Client: The target is a stress-response A/B barrel domain-containing protein from Burkholderiales: MIKHIVMWNIRGETADKKRVSALFVKSRFETLIGVIPGLTSLEVGLDTSGVDYACDVVLYTEFADQQALENYATHPEHLRVKQEIGDLRISRYQVDYPWDVAETVERAI

The starting nanobody is: QVQLVESGGGVVQAGGSLRLSCAASGSLDNVIYSAWYRQAPGNVRRLVAAILPEVDYINYEDSVRGRFTISRDNAENTVSLQMNSLKPEDTAIYYCNVLRSLKNRNQVVDSWGQGTQVTVSS

Predicted starting complex, target first:
């Protein structure tokens, strides 16, 4: 399993305007649920911390394997969402990493 | 809850103009996003033009930039699409889309019209 985590800052002069735009971004990415082969989890989070170094929006996704993640990058439905969002995303930060729940996760109690 | 109704479609010669309008059957509060999409036969529905009024952001598909103009009337809660220099490839069903936030706010409502046909004859 691959975790693909992307954070953006969003266009907007004020926190309220940024939040409006972030809700739009969230709604468009959520249309990908059940549509992208190998996309096994999708969540969009909006920042509530308000600290100076916070991003505005996080996309959290899980993919079955690296091939599924690569196919997602060019999938027509993903490209549609990118077009809809346009230039609202003004900065991007990303971390991708492998995760195997069967091999690696020991939960703290 | 809110129904959207498109109007202004029809048949027009290439090079002509049409103006689409989208009206709501009820109150539209907290509008985040108003847009026009189109769907040609055998194709997926694609974005044509969108406006996010709170952030003064307007987005056009490249093929319509400079020919189409989206506008919003806040008092009437309507969104319009002025389509100039129409081409046969603009032939499609055009759909109005509005996204609203619910008060108190991690929830949104996505509303779609039934569509209006635009046919551009060569």
């Amino acid at each position: 399993m691959i975790k693909h985590i992307v954070m953006w800052n969003i266009r907007g002069e004020t926190a309220d305007k940024k939040r409006v735009s972030a809700l739009f971004v969230k709604s468009r990415f959520e249309t990908l649920i059940g549509v992208i082969p190998g996309l096994t989890s999708l969540e969009v989070g909006l920042d509530t911390s308000g600290v100076d170094y916070a991003c505005d929006v996080v996309l959290y996704t899980e993919f079955a394997d690296q091939q599924a993640l690569e196919n997602y990058a060019t999938h027509p439905e993903h490209l549609r969402v990118k077009q809809e969002i346009g230039d609202l995303r003004i900065s991007r930060y990303q971390v991708d990493y492998p995760w195997d729940v069967a091999e690696t996760v020991e939960r703290a109690i | 809850q809110v129904q959207l109704v498109e109007s202004g479609g029809g048949v027009v010669q290439a090079g002509g103009s049409l103006r689409l309008s989208c009206a709501a059957s009820g109150s539209l509060d907290n509008v985040i996003y108003s847009a026009w999409y189109r769907q040609a036969p055998g194709n997926v529905r694609r974005l044509v033009a969108a406006i996010l009024p709170e952030v003064d952001y307007i987005n056009y598909e490249d093929s319509v930039r400079g020919r189409f103009t989206i506008s919003r009337d806040n008092a009437e809660n309507t969104v319009s699409l002025q389509m100039n220099s129409l081409k046969p490839e603009d032939t499609a069903i055009y759909y109005c889309n509005v996204l609203r936030s619910l008060k108190n706010r991690n929830q949104v409502v996505d509303s779609w019209g039934q569509g209006t046909q635009v046919t551009v004859s060569s």

Consultant: All structures and mutation effects here are computed predictions, not measurements.

Client: In the nanobody's CDR1, I32 rests against target V20, L23 and F24, while D56 in CDR2 has no steady contact. Is I32→R + D56→Q predicted to bind less or more avidly?

Consultant: Far less avidly, in the prediction. No reliable pose emerges, possibly because arginine brings charge onto a hydrophobic patch. The starting design remains our reference.

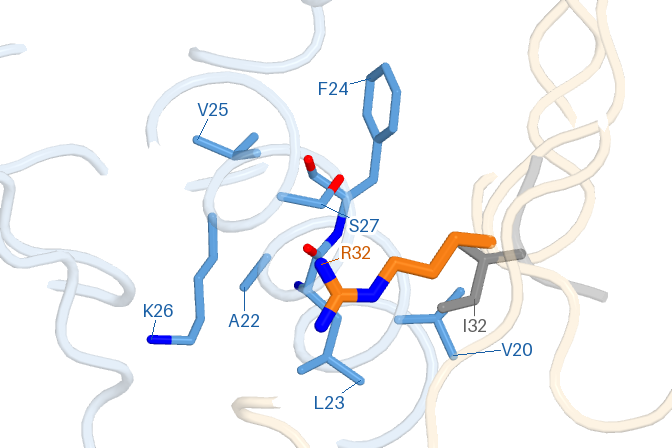
I32→R overlaid on the earlier pose near target V20, L23 and F24, with the old side chain gray, the new orange and the target blue. Here and below, any dashes link polar atoms that lie close in one sampled model; the discussion ignores those that don't recur across predictions.

Client: In CDR2, L52 touches target F24, and V55 touches target K17. Would you expect L52→F + V55→I to help engagement?

Consultant: Yes, it should help, and this mutant becomes the reference. Both contacts persist, while F52 adds target L88 and I55 adds target R11. The larger hydrophobic side chains probably fill the interface better, though their contributions can't be separated.

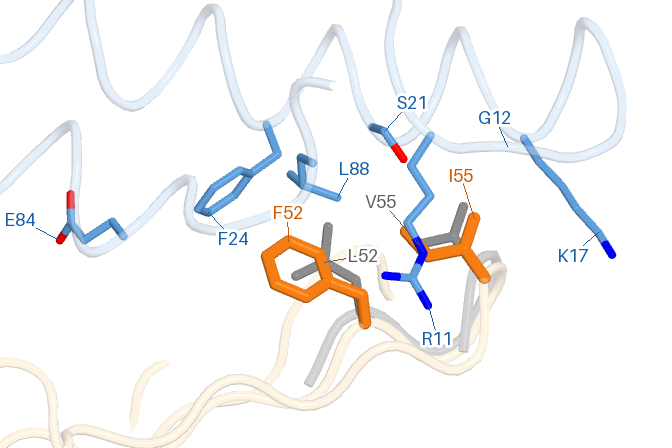
L52→F + V55→I beside target R11, K17, F24 and L88.

Client: I32 now rests on target V20, and N106 in CDR3 hydrogen-bonds to target R19. Is I32→V + N106→D a weaker or stronger predicted partner?

Consultant: Weaker, the prediction suggests. V32 keeps its contact, but D106 only grazes target R19 and L23, and binder R105 loses a backbone hydrogen bond to R19. Packing elsewhere on target V20 and S27 also loosens. Either mutation could be responsible.

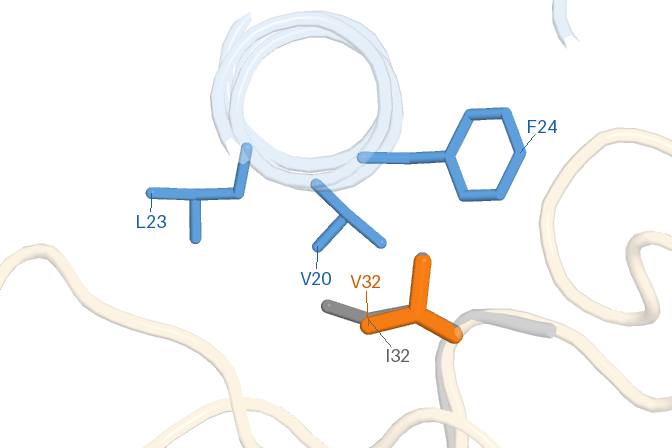
I32→V beside target V20, L23 and F24.

Client: Y33 in CDR1 lies against target F24, and N97 in CDR3 hydrogen-bonds to target R28. Should Y33→W + N97→I bind less or more avidly?

Consultant: Far less avidly, as modelled. W33 still meets F24, but I97 has no steady partner, and binder D110 loses its salt bridge to target R28. Losing both polar links to that arginine may be the cost.

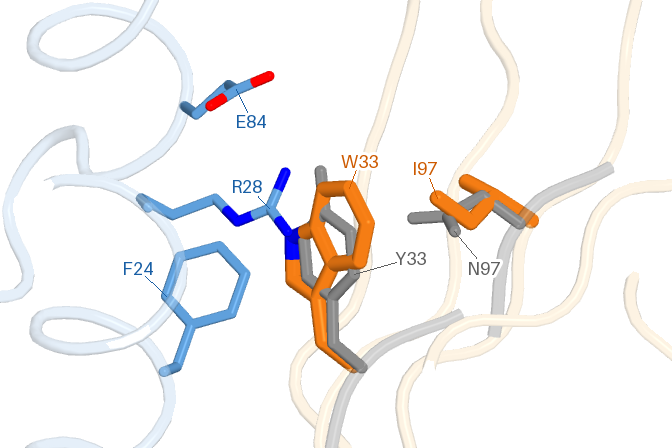
Y33→W + N97→I near target F24, R28 and E84.

Client: Y57 in CDR2 lies against target R11, D87 and L88 and hydrogen-bonds to D87's backbone. Would you expect Y57→D + N97→T, which also replaces that partner of target R28, to help?

Consultant: No, it should greatly hinder engagement. D57 forms a salt bridge with target R11 but sits near the similarly charged D87, and T97 makes no lasting contact. The bridge apparently can't repay the lost packing and hydrogen bonds.

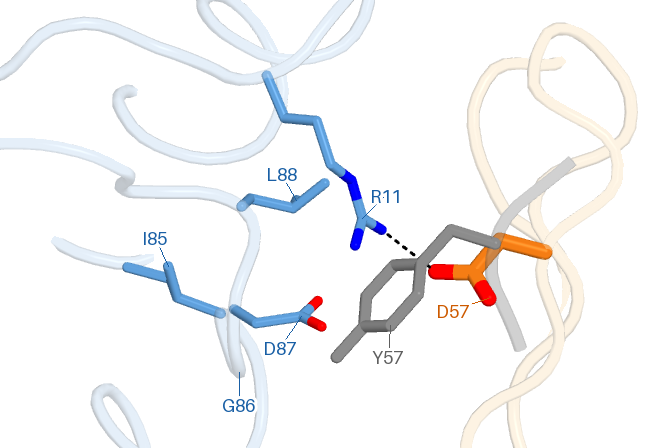
Y57→D beside target R11, D87 and L88.

Client: Binder F52 touches target F24 and L88, and I55 touches target R11 and K17. Is F52→Y + I55→L predicted to be weaker or stronger?

Consultant: Weaker, as computed. Y52 keeps its packing and adds a hydrogen bond to target E84's backbone, while L55 loses R11. The cost of burying a hydroxyl, or leucine's different shape, may outweigh the new bond.

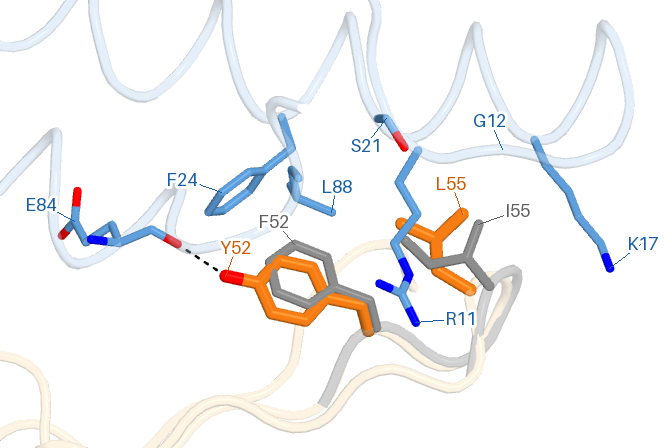
F52→Y + I55→L among target R11, K17, F24 and E84.

Client: I55→T + D110→S alters that same contact with target R11 and K17, plus CDR3's salt bridge to target R28. Should it bind less or more avidly?

Consultant: Far less avidly, by prediction, with no dependable pose. Serine cannot supply the charge and threonine offers less hydrophobic surface, so both may contribute.

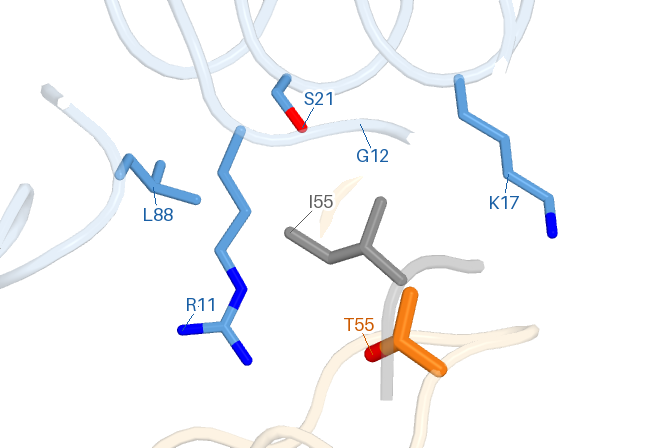
I55→T overlaid on the earlier pose near target R11 and K17.

Client: I32 meets target V20, and L99 in CDR3 meets target F24 and S27. Would you expect I32→L + L99→W to help?

Consultant: No, it should hinder engagement. L32 keeps V20 and W99 adds target L23, while binder E54 trades packing on V20 for a backbone hydrogen bond with target K17. These contacts don't clearly explain the decline.

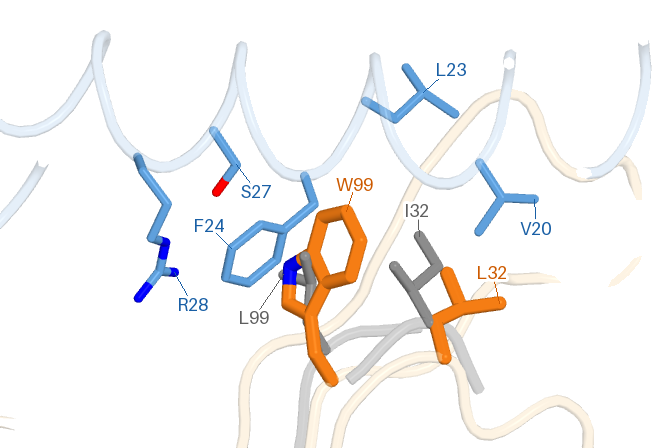
I32→L + L99→W beside target V20, L23, F24 and S27.

Client: Y33 sits against target F24, while Q107 in CDR3 has no steady partner. Is Y33→S + Q107→R a weaker or stronger predicted binder?

Consultant: Stronger, the prediction suggests, and it becomes the reference. S33 still touches F24, and R107 stays free. Binder I32 now reaches F24 too, and binder L47 and N59 gain contacts with target E84. A smaller residue at 33 may let its neighbours settle closer, though its effect isn't isolated.

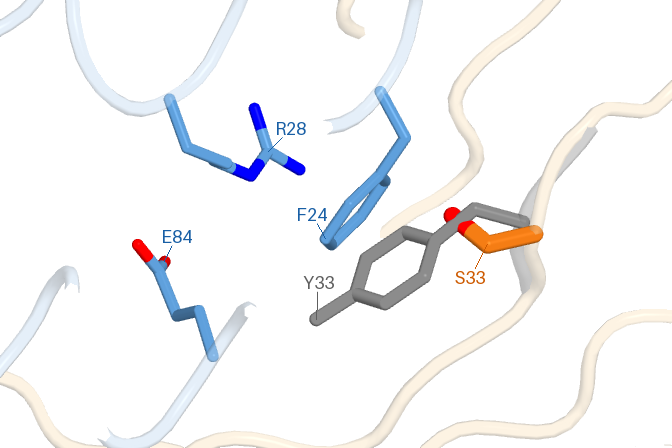
Y33→S near target F24, R28 and E84.

Client: In CDR3, L102 has no steady contact, R105 grazes target R19, N106 hydrogen-bonds to it, and V108 brushes target L23 and S27. Should L102→I + R105→T + N106→D + V108→T bind less or more avidly?

Consultant: More avidly, as modelled, so all four join the reference. T105 makes a backbone hydrogen bond with target R19, and D106 forms a salt bridge to it. I102 and T108 stay peripheral, while I55 shifts from target R11 to V20. Since N106→D made no bridge earlier, aspartate may need this context, perhaps the removal of the neighbouring arginine.

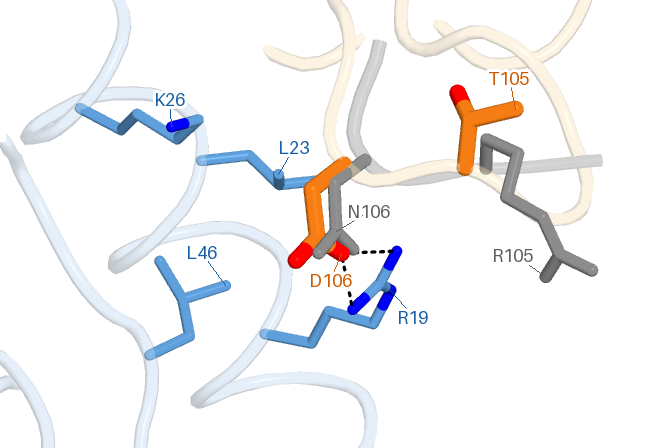
R105→T + N106→D near target R19, L23 and K26.

Client: Y57 holds target R11, D87 and L88, and N59 in CDR2 bonds to the backbone of target Q83 and E84. T105 and D110 engage target R19 and R28, respectively. Would you expect Y57→L + N59→T + T105→V + D110→H to help?

Consultant: No, it should hinder engagement severely. The mutant can't be placed with confidence, plausibly because several polar anchors change at once.

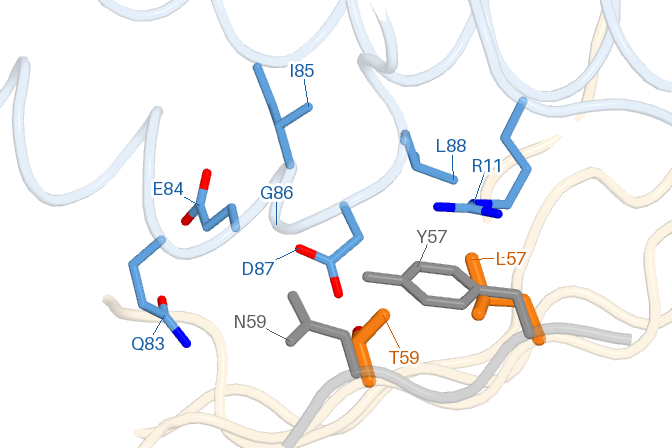
Y57→L + N59→T near target R11, Q83, E84 and D87.

Client: I32 covers target V20, L23 and F24, F52 meets target F24 and L88, and Y57 and N59 hold the contacts just described. Is I32→Y + F52→L + Y57→R + N59→H predicted to be weaker or stronger?

Consultant: Far weaker, as computed, and the pose changes. Y32 meets target F24 and E84, and L52 meets target L23 and F24. R57 and H59 merely skim the target, suggesting that CDR2 has lost its hold on the target backbone.

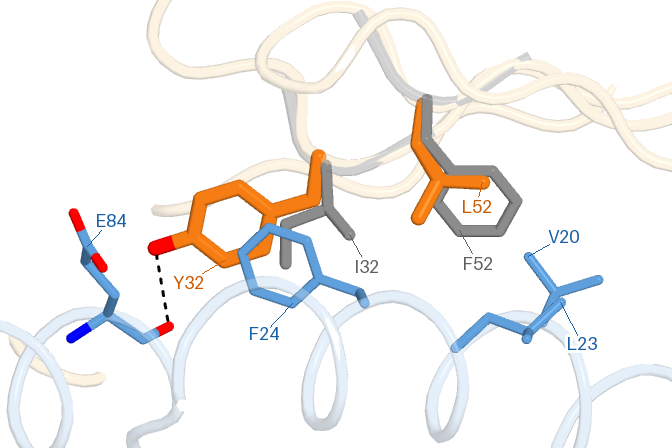
I32→Y + F52→L near target L23, F24 and E84, with the old binder overlaid on the new pose.

Client: In CDR2, E54 touches target V20, and I55 touches target K17 and V20. Should E54→D + I55→W bind less or more avidly?

Consultant: Less avidly, by prediction. W55 spreads across target R11, G12, K17 and L88, while the shorter D54 only brushes K17. Neither covers target V20, which may matter more than tryptophan's reach.

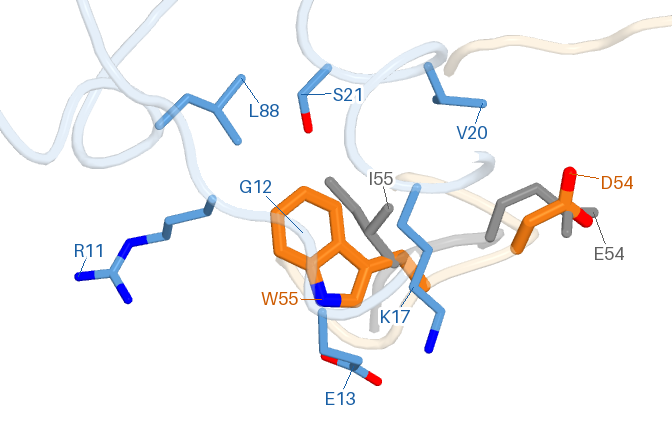
E54→D + I55→W among target R11, K17, V20 and L88.

Client: Y57→P + D106→Y replaces the ring against target R11, D87 and L88, and the salt bridge to target R19. Would you expect it to help?

Consultant: No, it should hinder engagement. P57 retains only R11, and Y106 lies against target R19, L23 and L46. That packing probably can't replace the bridge and the bond to target D87's backbone.

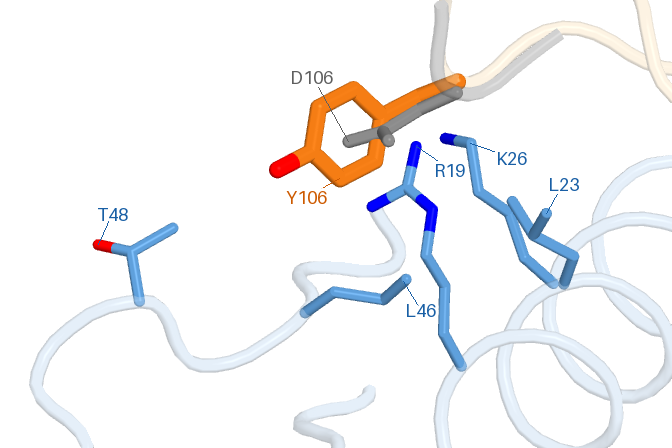
D106→Y beside target R19, L23 and L46.

Client: S33 touches target F24, and N59 bonds to the backbone of target Q83 and E84. Is S33→G + N59→E a weaker or stronger predicted partner?

Consultant: Much weaker, the prediction suggests. G33 loses contact, and E59 gives up those bonds and sits near target D87. Binder I32 and F52 also lose target F24 and L88, respectively. Charge repulsion and looser packing are both plausible causes.

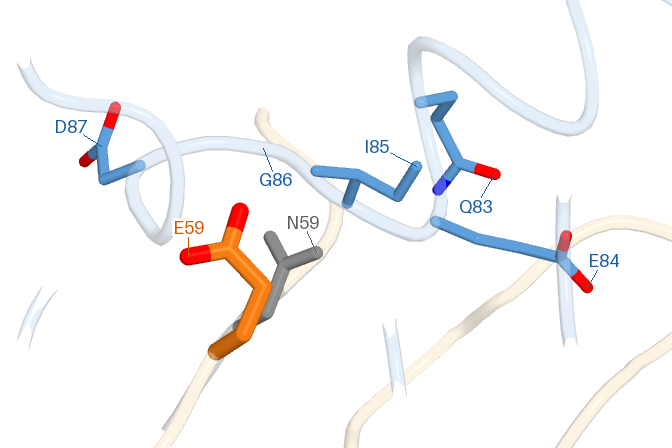
N59→E near target Q83, E84 and D87.

Client: I32 contacts target V20, L23 and F24, and I55 contacts target K17 and V20. Should I32→L + I55→L bind less or more avidly?

Consultant: About equally avidly, as modelled, so the reference stands. Of those contacts only F24 is lost, suggesting that similarly sized hydrophobic residues are tolerated here.

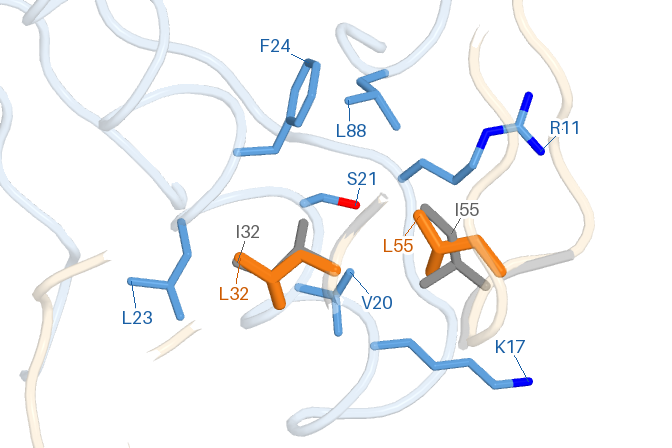
I32→L + I55→L beside target K17, V20, L23 and F24.

Client: Which design comes out best overall?

Consultant: The one carrying Y33→S + L52→F + V55→I + L102→I + R105→T + N106→D + Q107→R + V108→T. It is predicted to be far better than the start, with a confidently modelled interface: QVQLVESGGGVVQAGGSLRLSCAASGSLDNVISSAWYRQAPGNVRRLVAAIFPEIDYINYEDSVRGRFTISRDNAENTVSLQMNSLKPEDTAIYYCNVLRSIKNTDRTVDSWGQGTQVTVSS

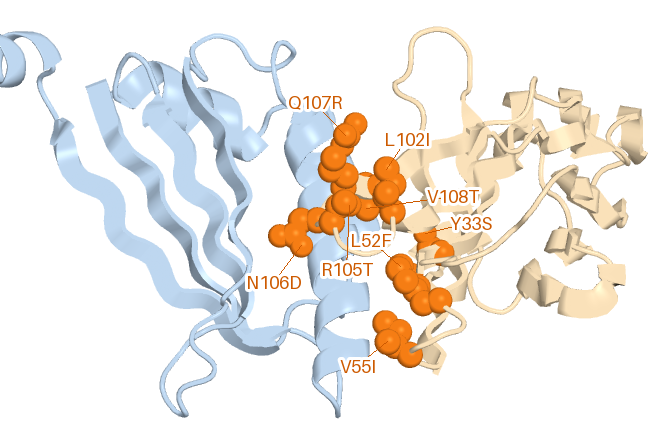
The final complex, with the target pale blue, the binder pale orange and the side chains that differ from the start as orange spheres.

Client: What does this target want from a binder?

Consultant: The predictions favor hydrophobic cover over target V20, L23, F24 and L88, supplied by binder I32, F52, I55 and L99, with a small serine at 33. They favor tyrosine at 57 and asparagine at 59 for bonding to the target backbone, and aspartates at 106 and 110 to pair with target R19 and R28. The binder's framework also takes part, with Y37 and L47 against target E84, and V44 against target P76 and E77.

They disfavor charge at binder position 32, acids near target D87, and losing the links from binder N97 and D110 to target R28. Mutants with tryptophan at 33, 55 or 99 also fare worse. Because the mutations always come in groups, each single-position preference remains an inference.